Student: The target is a bacterial DUF2442 domain-containing protein, possibly just one domain of it: MIEVTAVKPRSEYRLLVTFSNGEDKHFDMRPYLHYPVFQKLENPGFFALASVDYGTVTWPGDIDIAPETLFIKGTPA

The starting binder is a nanobody, numbered sequentially along its chain: QVQLVESGGGLVQAEGSLRLSCLVSGDTSDVFAIGWYRQAPGKQREFVARILIGNRQQYADSVRGRFTISKDNSKKTLYLQMGSLQPEDTAVYYCRLLDDNEYWGQGTQVTVSS

Co-folded model of the target and the binder:
Amino acid sequence: MIEVTAVKPRSEYRLLVTFSNGEDKHFDMRPYLHYPVFQKLENPGFFALASVDYGTVTWPGDIDIAPETLFIKGTPA
Amino acid sequence: QVQLVESGGGLVQAEGSLRLSCLVSGDTSDVFAIGWYRQAPGKQREFVARILIGNRQQYADSVRGRFTISKDNSKKTLYLQMGSLQPEDTAVYYCRLLDDNEYWGQGTQVTVSS
Repeated sequence: MIEVTAVKPRSEYRLLVTFSNGEDKHFDMRPYLHYPVFQKLENPGFFALASVDYGTVTWPGDIDIAPETLFIKGTPA
Repeated sequence: QVQLVESGGGLVQAEGSLRLSCLVSGDTSDVFAIGWYRQAPGKQREFVARILIGNRQQYADSVRGRFTISKDNSKKTLYLQMGSLQPEDTAVYYCRLLDDNEYWGQGTQVTVSS
């Protein structure tokens, strides 16, 4: 089971993400910001609050994204 | 700009031990992850162990309990203590540092004889 182990929010709604298998990915959140659940992430200050909880990337207010999505859709770091 | 130089590889008998060192030079104030990867002949590079920001340690399942990663910030050196070595651990071991950029060392050969 792939899990997120660390995250660094970057400019332009990007994330640098480390995974439990030793791989790392860059992930672009912009294609996802139009979904209502991710609406708050358009605020850069709120986006920057990304952290790791329960093996994935989370934001305040129970906003999260599946670790599989980050891994499959991310590009190698 | 960061430079990584591995050392400490060599020939060792099975069940033996070896300590690898990785000397880090340059600006390291923003290190997100630093660790060891290895590549055996004809195989893809694989993860071995690393230290993440916040000093959390990760290990590949194949080395957990046998290898220990550590660092000495005053010497700017990352270590990999390898115990209970087996022929399957034979590989070139690379130090890798991730910040906004990815940096690799040149590698150090570890050969475990049966």

Tutor: All the structures and binding effects here are computed predictions, not experimental measurements.

Student: Should the binder edits R56→I + D100→E go into the affinity-maturation round?

Tutor: Optional; predicted binding seems unaffected. In CDR2, R56 hydrogen-bonds to the backbone of target T5, and isoleucine loses that link. In CDR3, D100 forms salt bridges with target K8 and R10, while the longer glutamate keeps only the R10 bridge. Retaining the negative charge may be enough. The starting design remains the template, our best design so far.

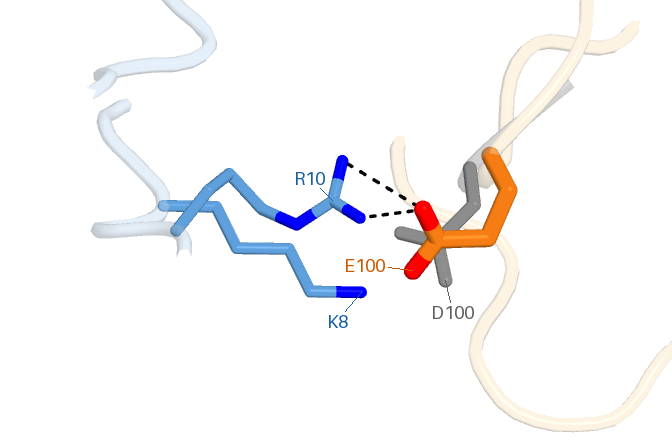
D100→E beside target K8 and R10, with the old side chain gray, the new one orange and the target's residues blue. Dashes in these pictures mark polar contacts in a single prediction; the description keeps to bonds found in a majority of the models.

Student: Should I prioritize D100→V when choosing which binders to make?

Tutor: No, deprioritize it; predicted binding falls. Valine has no charge to pair with target K8 and R10, and the variant cannot be placed reliably on the target. This basic patch probably needs an acidic partner.

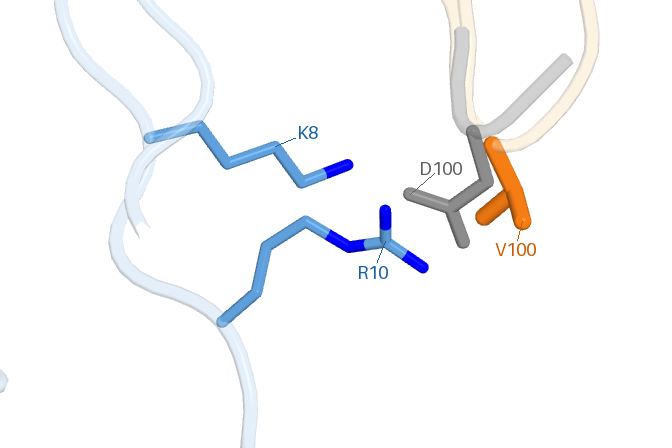
D100→V with target K8 and R10.

Student: What is your verdict on R96→H: a help, a hindrance, or neither?

Tutor: A large hindrance, by prediction. R96, in CDR3, makes a salt bridge with target D24. Histidine is shorter and mostly uncharged at neutral pH, so it probably cannot replace that bridge. No dependable binding mode emerges.

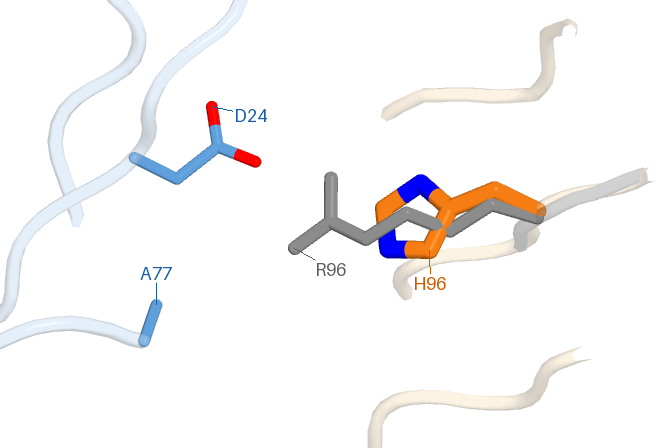
R96→H laid onto the template's pose, with target D24 and A77.

Student: Does L98→T belong in the maturation round?

Tutor: No; it seems to undermine modelled binding severely. L98, also in CDR3, rests against target L16 and D24. The variant's position on the target is uncertain, but a small, polar threonine would presumably leave L16 poorly covered.

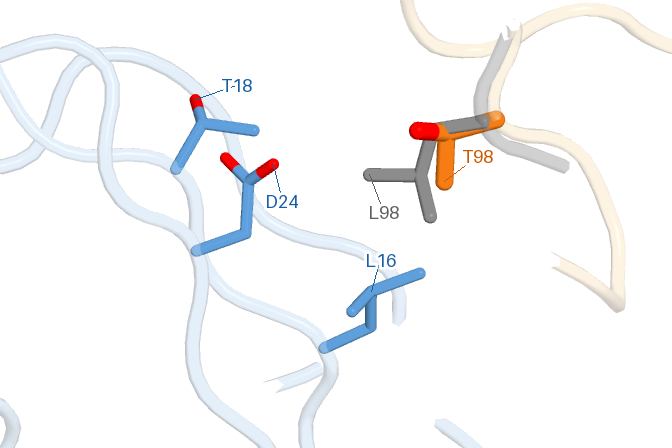
L98→T laid onto the template's pose, with target L16, T18 and D24.

Student: Should I give T28→F priority?

Tutor: Yes; predicted binding rises, and this variant becomes the template. Neither threonine nor phenylalanine at this CDR1 position makes lasting contact with the target, so the contacts don't explain the gain. An effect on the loop's shape is possible, but that is a guess.

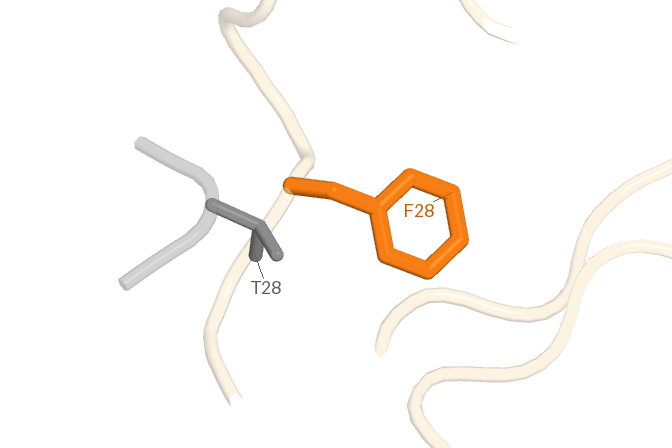
T28→F, with no target residue near enough to be drawn.

Student: Is F32→Y + D99→N a help, a hindrance, or neither?

Tutor: A major hindrance in the predictions. F32, in CDR1, lies across target A6, V7, K8, L16 and T18, and D99, in CDR3, forms a salt bridge with that same K8. Tyrosine brings a hydroxyl to a largely nonpolar contact, while asparagine removes the charge. The variant has no trustworthy pose, and either edit could be responsible.

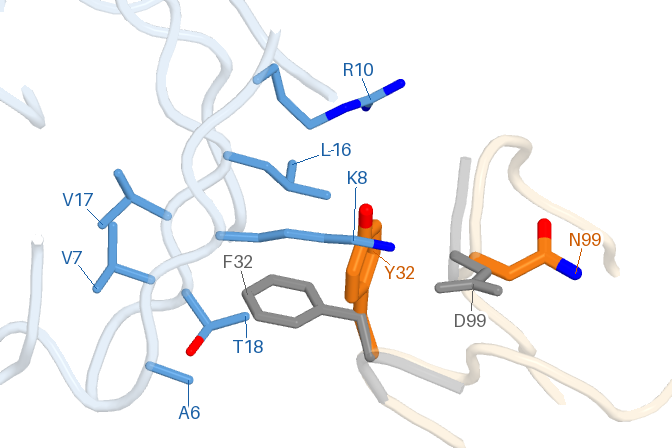
F32→Y + D99→N laid onto the template's pose, with target A6, V7, K8, R10, L16 and T18.

Student: Should F32→L + L52→I go forward for maturation?

Tutor: No; the pair seems to weaken predicted binding. Leucine at 32 holds on to target L16 and T18 but lets go of A6, V7 and K8. In CDR2, L52 touches target T5 and T18, whereas isoleucine reaches only T5. Binder Q58 gains a hydrogen bond to T5, but loses one to the target backbone at S20, as does binder R50 at G22. Thinner coverage of the target's strands may be the cost, though the two edits can't be separated.

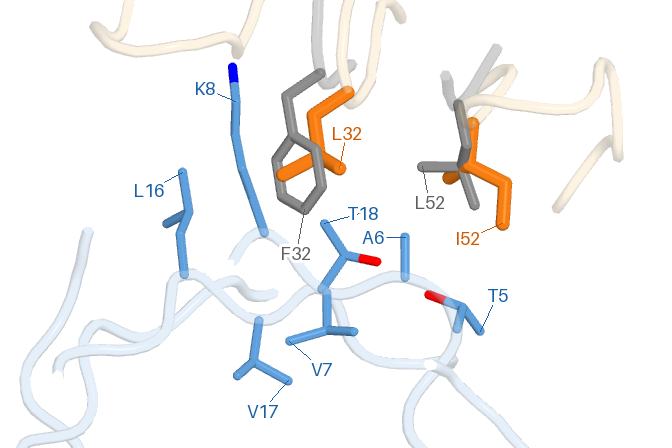
F32→L + L52→I with target T5, A6, V7, K8, L16 and T18.

Student: Would you prioritize R50→H?

Tutor: No; predicted binding falls sharply. R50, in CDR2, leans on target T18 and G22, hydrogen-bonds to the backbone of F19 and G22, and forms a salt bridge with D24. Histidine probably lacks the reach and charge to do all that, and no reliable pose is found.

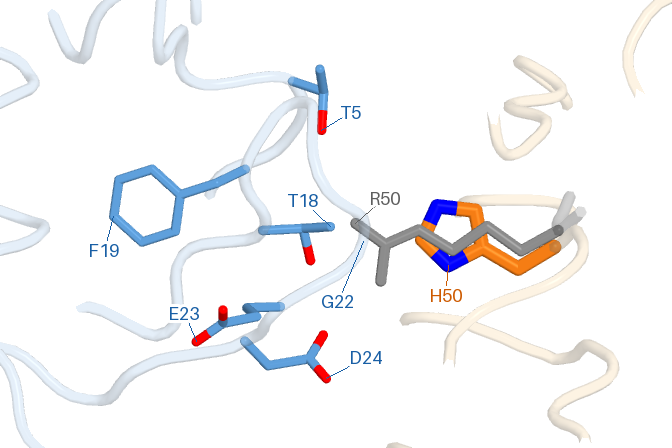
R50→H with target T5, T18, F19, G22, E23 and D24.

Student: And your verdict on F32→I?

Tutor: A large predicted help, so it joins F28 in the template. Isoleucine covers the same target residues as phenylalanine: A6, V7, K8, L16 and T18. What changes is its surroundings. Binder D30 gains a backbone hydrogen bond to target K8, binder I53 settles against K8, and binder L52 reaches A6, although R50 loses its hydrogen bond to G22. I infer that the compact, branched side chain fills the site while letting CDR1 and CDR2 sit closer.

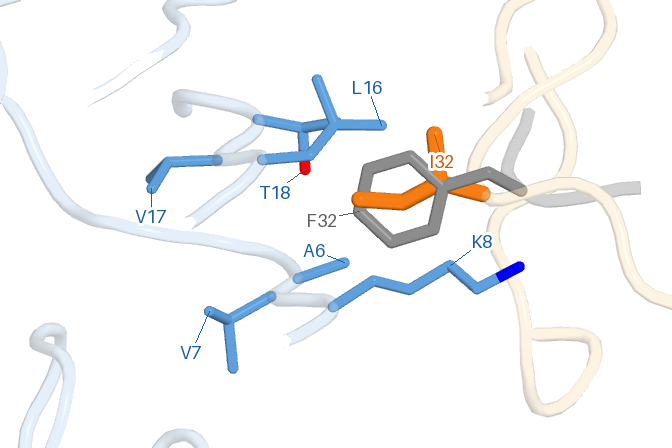
F32→I with target A6, V7, K8, L16, V17 and T18.

Student: Should L98→R enter the maturation round?

Tutor: No; it seems to damage predicted binding badly. In the current template, L98 touches target D24 and A77. Arginine touches L16 and A77, bridges to D24 and hydrogen-bonds to the A77 backbone. Binder R50 and R56 also regain hydrogen bonds to the target backbone. However, binder L52 leaves T18, and R96 loses its own bond to A77. With R50 and R96 already serving D24, another positive charge may crowd the site. New polar contacts need not mean a better design.

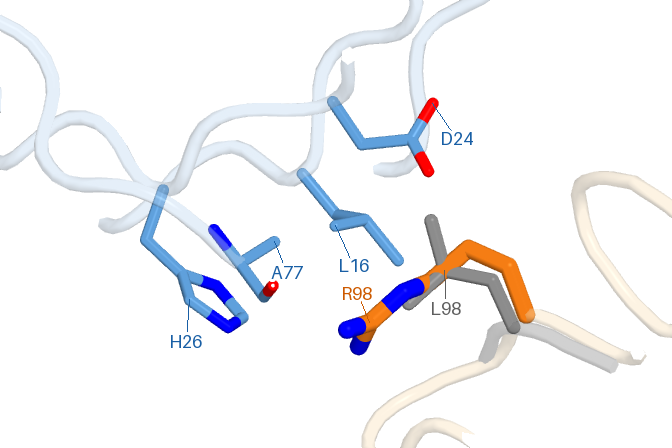
L98→R with target L16, D24, H26 and A77.

Student: Is I32→R one to prioritize?

Tutor: No; expected binding drops steeply, and the variant has no convincing placement. Arginine puts a long, charged side chain where isoleucine fits between target A6, V7, K8, L16 and T18. Burying that charge next to K8 is likely to be costly.

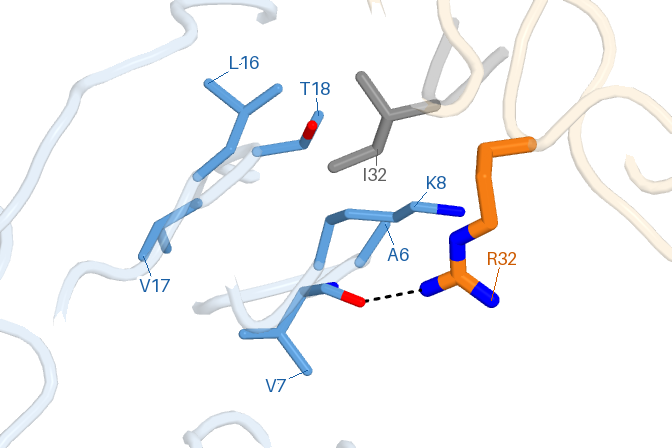
I32→R with target A6, V7, K8, L16, V17 and T18.

Student: Would I32→T help, hinder, or do neither?

Tutor: It is predicted to hinder greatly. Threonine branches like isoleucine but is smaller and polar, and of isoleucine's partners it keeps only target L16. Binder L98 picks up L16, but D30 and I53 lose target K8, and R96 loses its bond to A77. Branching alone appears insufficient without nonpolar bulk.

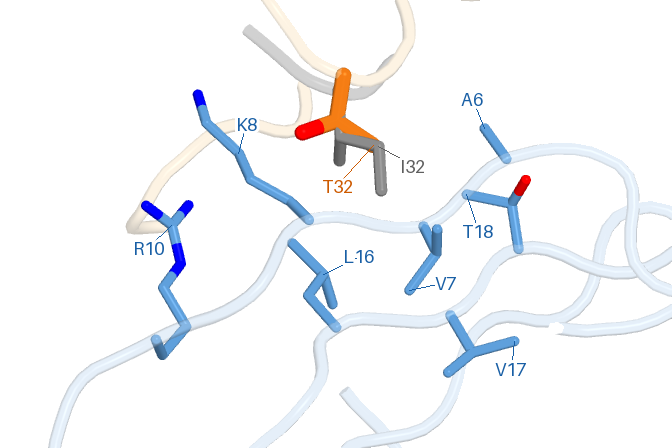
I32→T with target A6, V7, K8, R10, L16 and T18.

Student: Should D100→Q go into the maturation round?

Tutor: No; it seems to undermine computed binding heavily. The template's D100 has a salt bridge with target R10. Glutamine can hydrogen-bond but is neutral, and the pose becomes uncertain. Since the earlier glutamate variant holds up and the valine one doesn't, charge looks more important here than exact length.

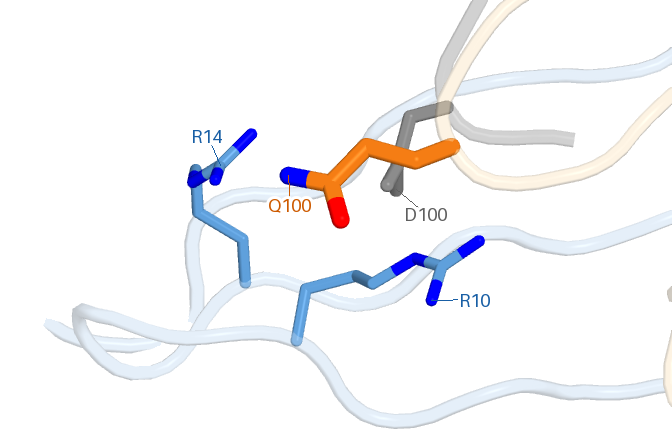
D100→Q with target R10 and R14.

Student: Should I prioritize Q57→L + L98→F?

Tutor: Yes; predicted binding rises, and both edits enter the template. Position 57, in CDR2, has no persistent target contact before or after. At 98, phenylalanine keeps leucine's contacts with target D24 and A77 and extends to L16, T18 and H26. Binder R56 regains its hydrogen bond to T5 and binder D99 rests against K8, while R96 loses its bond to A77. The ring's broader coverage is a plausible reason, but neither edit is tested alone.

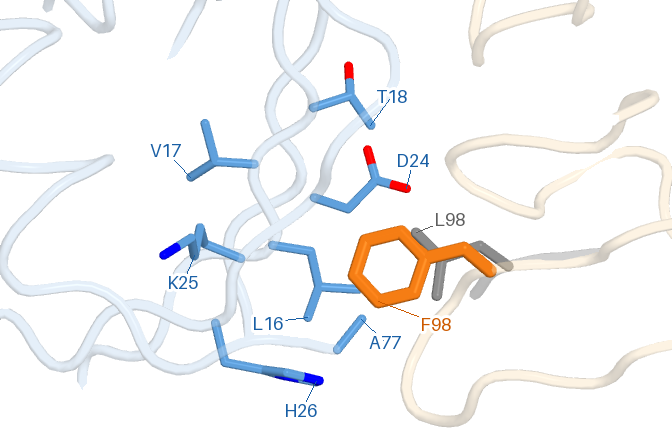
L98→F with target L16, T18, D24, H26 and A77.

Student: What is the verdict on D30→S + I32→T?

Tutor: A severe hindrance in the modelling, leaving no credible pose. D30's hydrogen bond to target K8 is a backbone one, which serine could in principle keep. Threonine again shrinks the side chain that covers target A6, V7, K8, L16 and T18. That edit is very unfavorable alone in the previous template, so it may suffice to explain this result, and the effect of D30→S stays unknown.

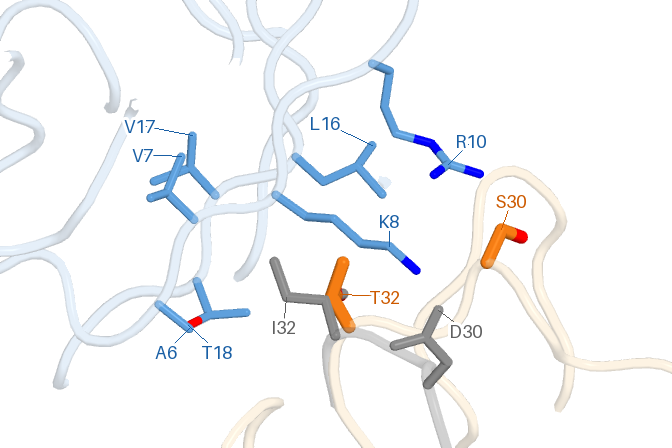
D30→S + I32→T laid onto the template's pose, with target A6, V7, K8, R10, L16 and T18.

Student: Should F28→T go into the maturation round?

Tutor: No; it seems to reduce predicted binding. Neither residue holds a contact with the target, and the variant even adds a contact from binder F47 to target N21 and a salt bridge from binder D99 to R10. The contacts don't account for the drop, but it agrees with the earlier preference for phenylalanine here.

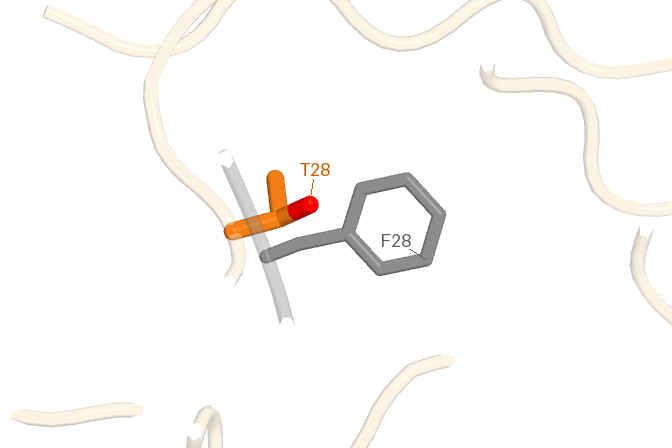
F28→T, with no target residue within drawing range.

Student: Which design is best overall?

Tutor: The template carrying T28→F + F32→I + Q57→L + L98→F. It is predicted to bind far better than the starting design, with a confidently modelled interface.

Its sequence is: QVQLVESGGGLVQAEGSLRLSCLVSGDFSDVIAIGWYRQAPGKQREFVARILIGNRLQYADSVRGRFTISKDNSKKTLYLQMGSLQPEDTAVYYCRLFDDNEYWGQGTQVTVSS

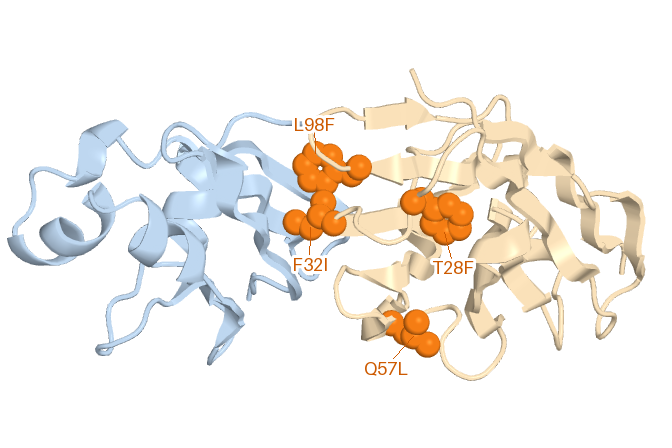
The whole final complex, with the target pale blue, the binder pale orange and the side chains that differ from the start as orange spheres.

Student: So what does this target want from a binder?

Tutor: The predictions favor nonpolar coverage of its strands, flanked by matched charges. At binder position 32, isoleucine does best against target A6, V7, K8, L16 and T18, with L52 and I53 alongside. At 98, they favor a large nonpolar side chain over target L16, T18, D24, H26 and A77, with phenylalanine succeeding in company with L57. They also favor F28, for reasons the contacts don't reveal.

For the charges, keep binder R50 and R96 facing target D24, and an acid at 100 facing target R10 and R14. Binder D99 pairs with target K8, though its contribution isn't isolated. Binder Y37, R50, R56 and Q58 add hydrogen bonds to the target's backbone, with R56 apparently dispensable.

The predictions disfavor threonine or arginine at 32 and 98, histidine in place of R50 or R96, and a neutral side chain at 100.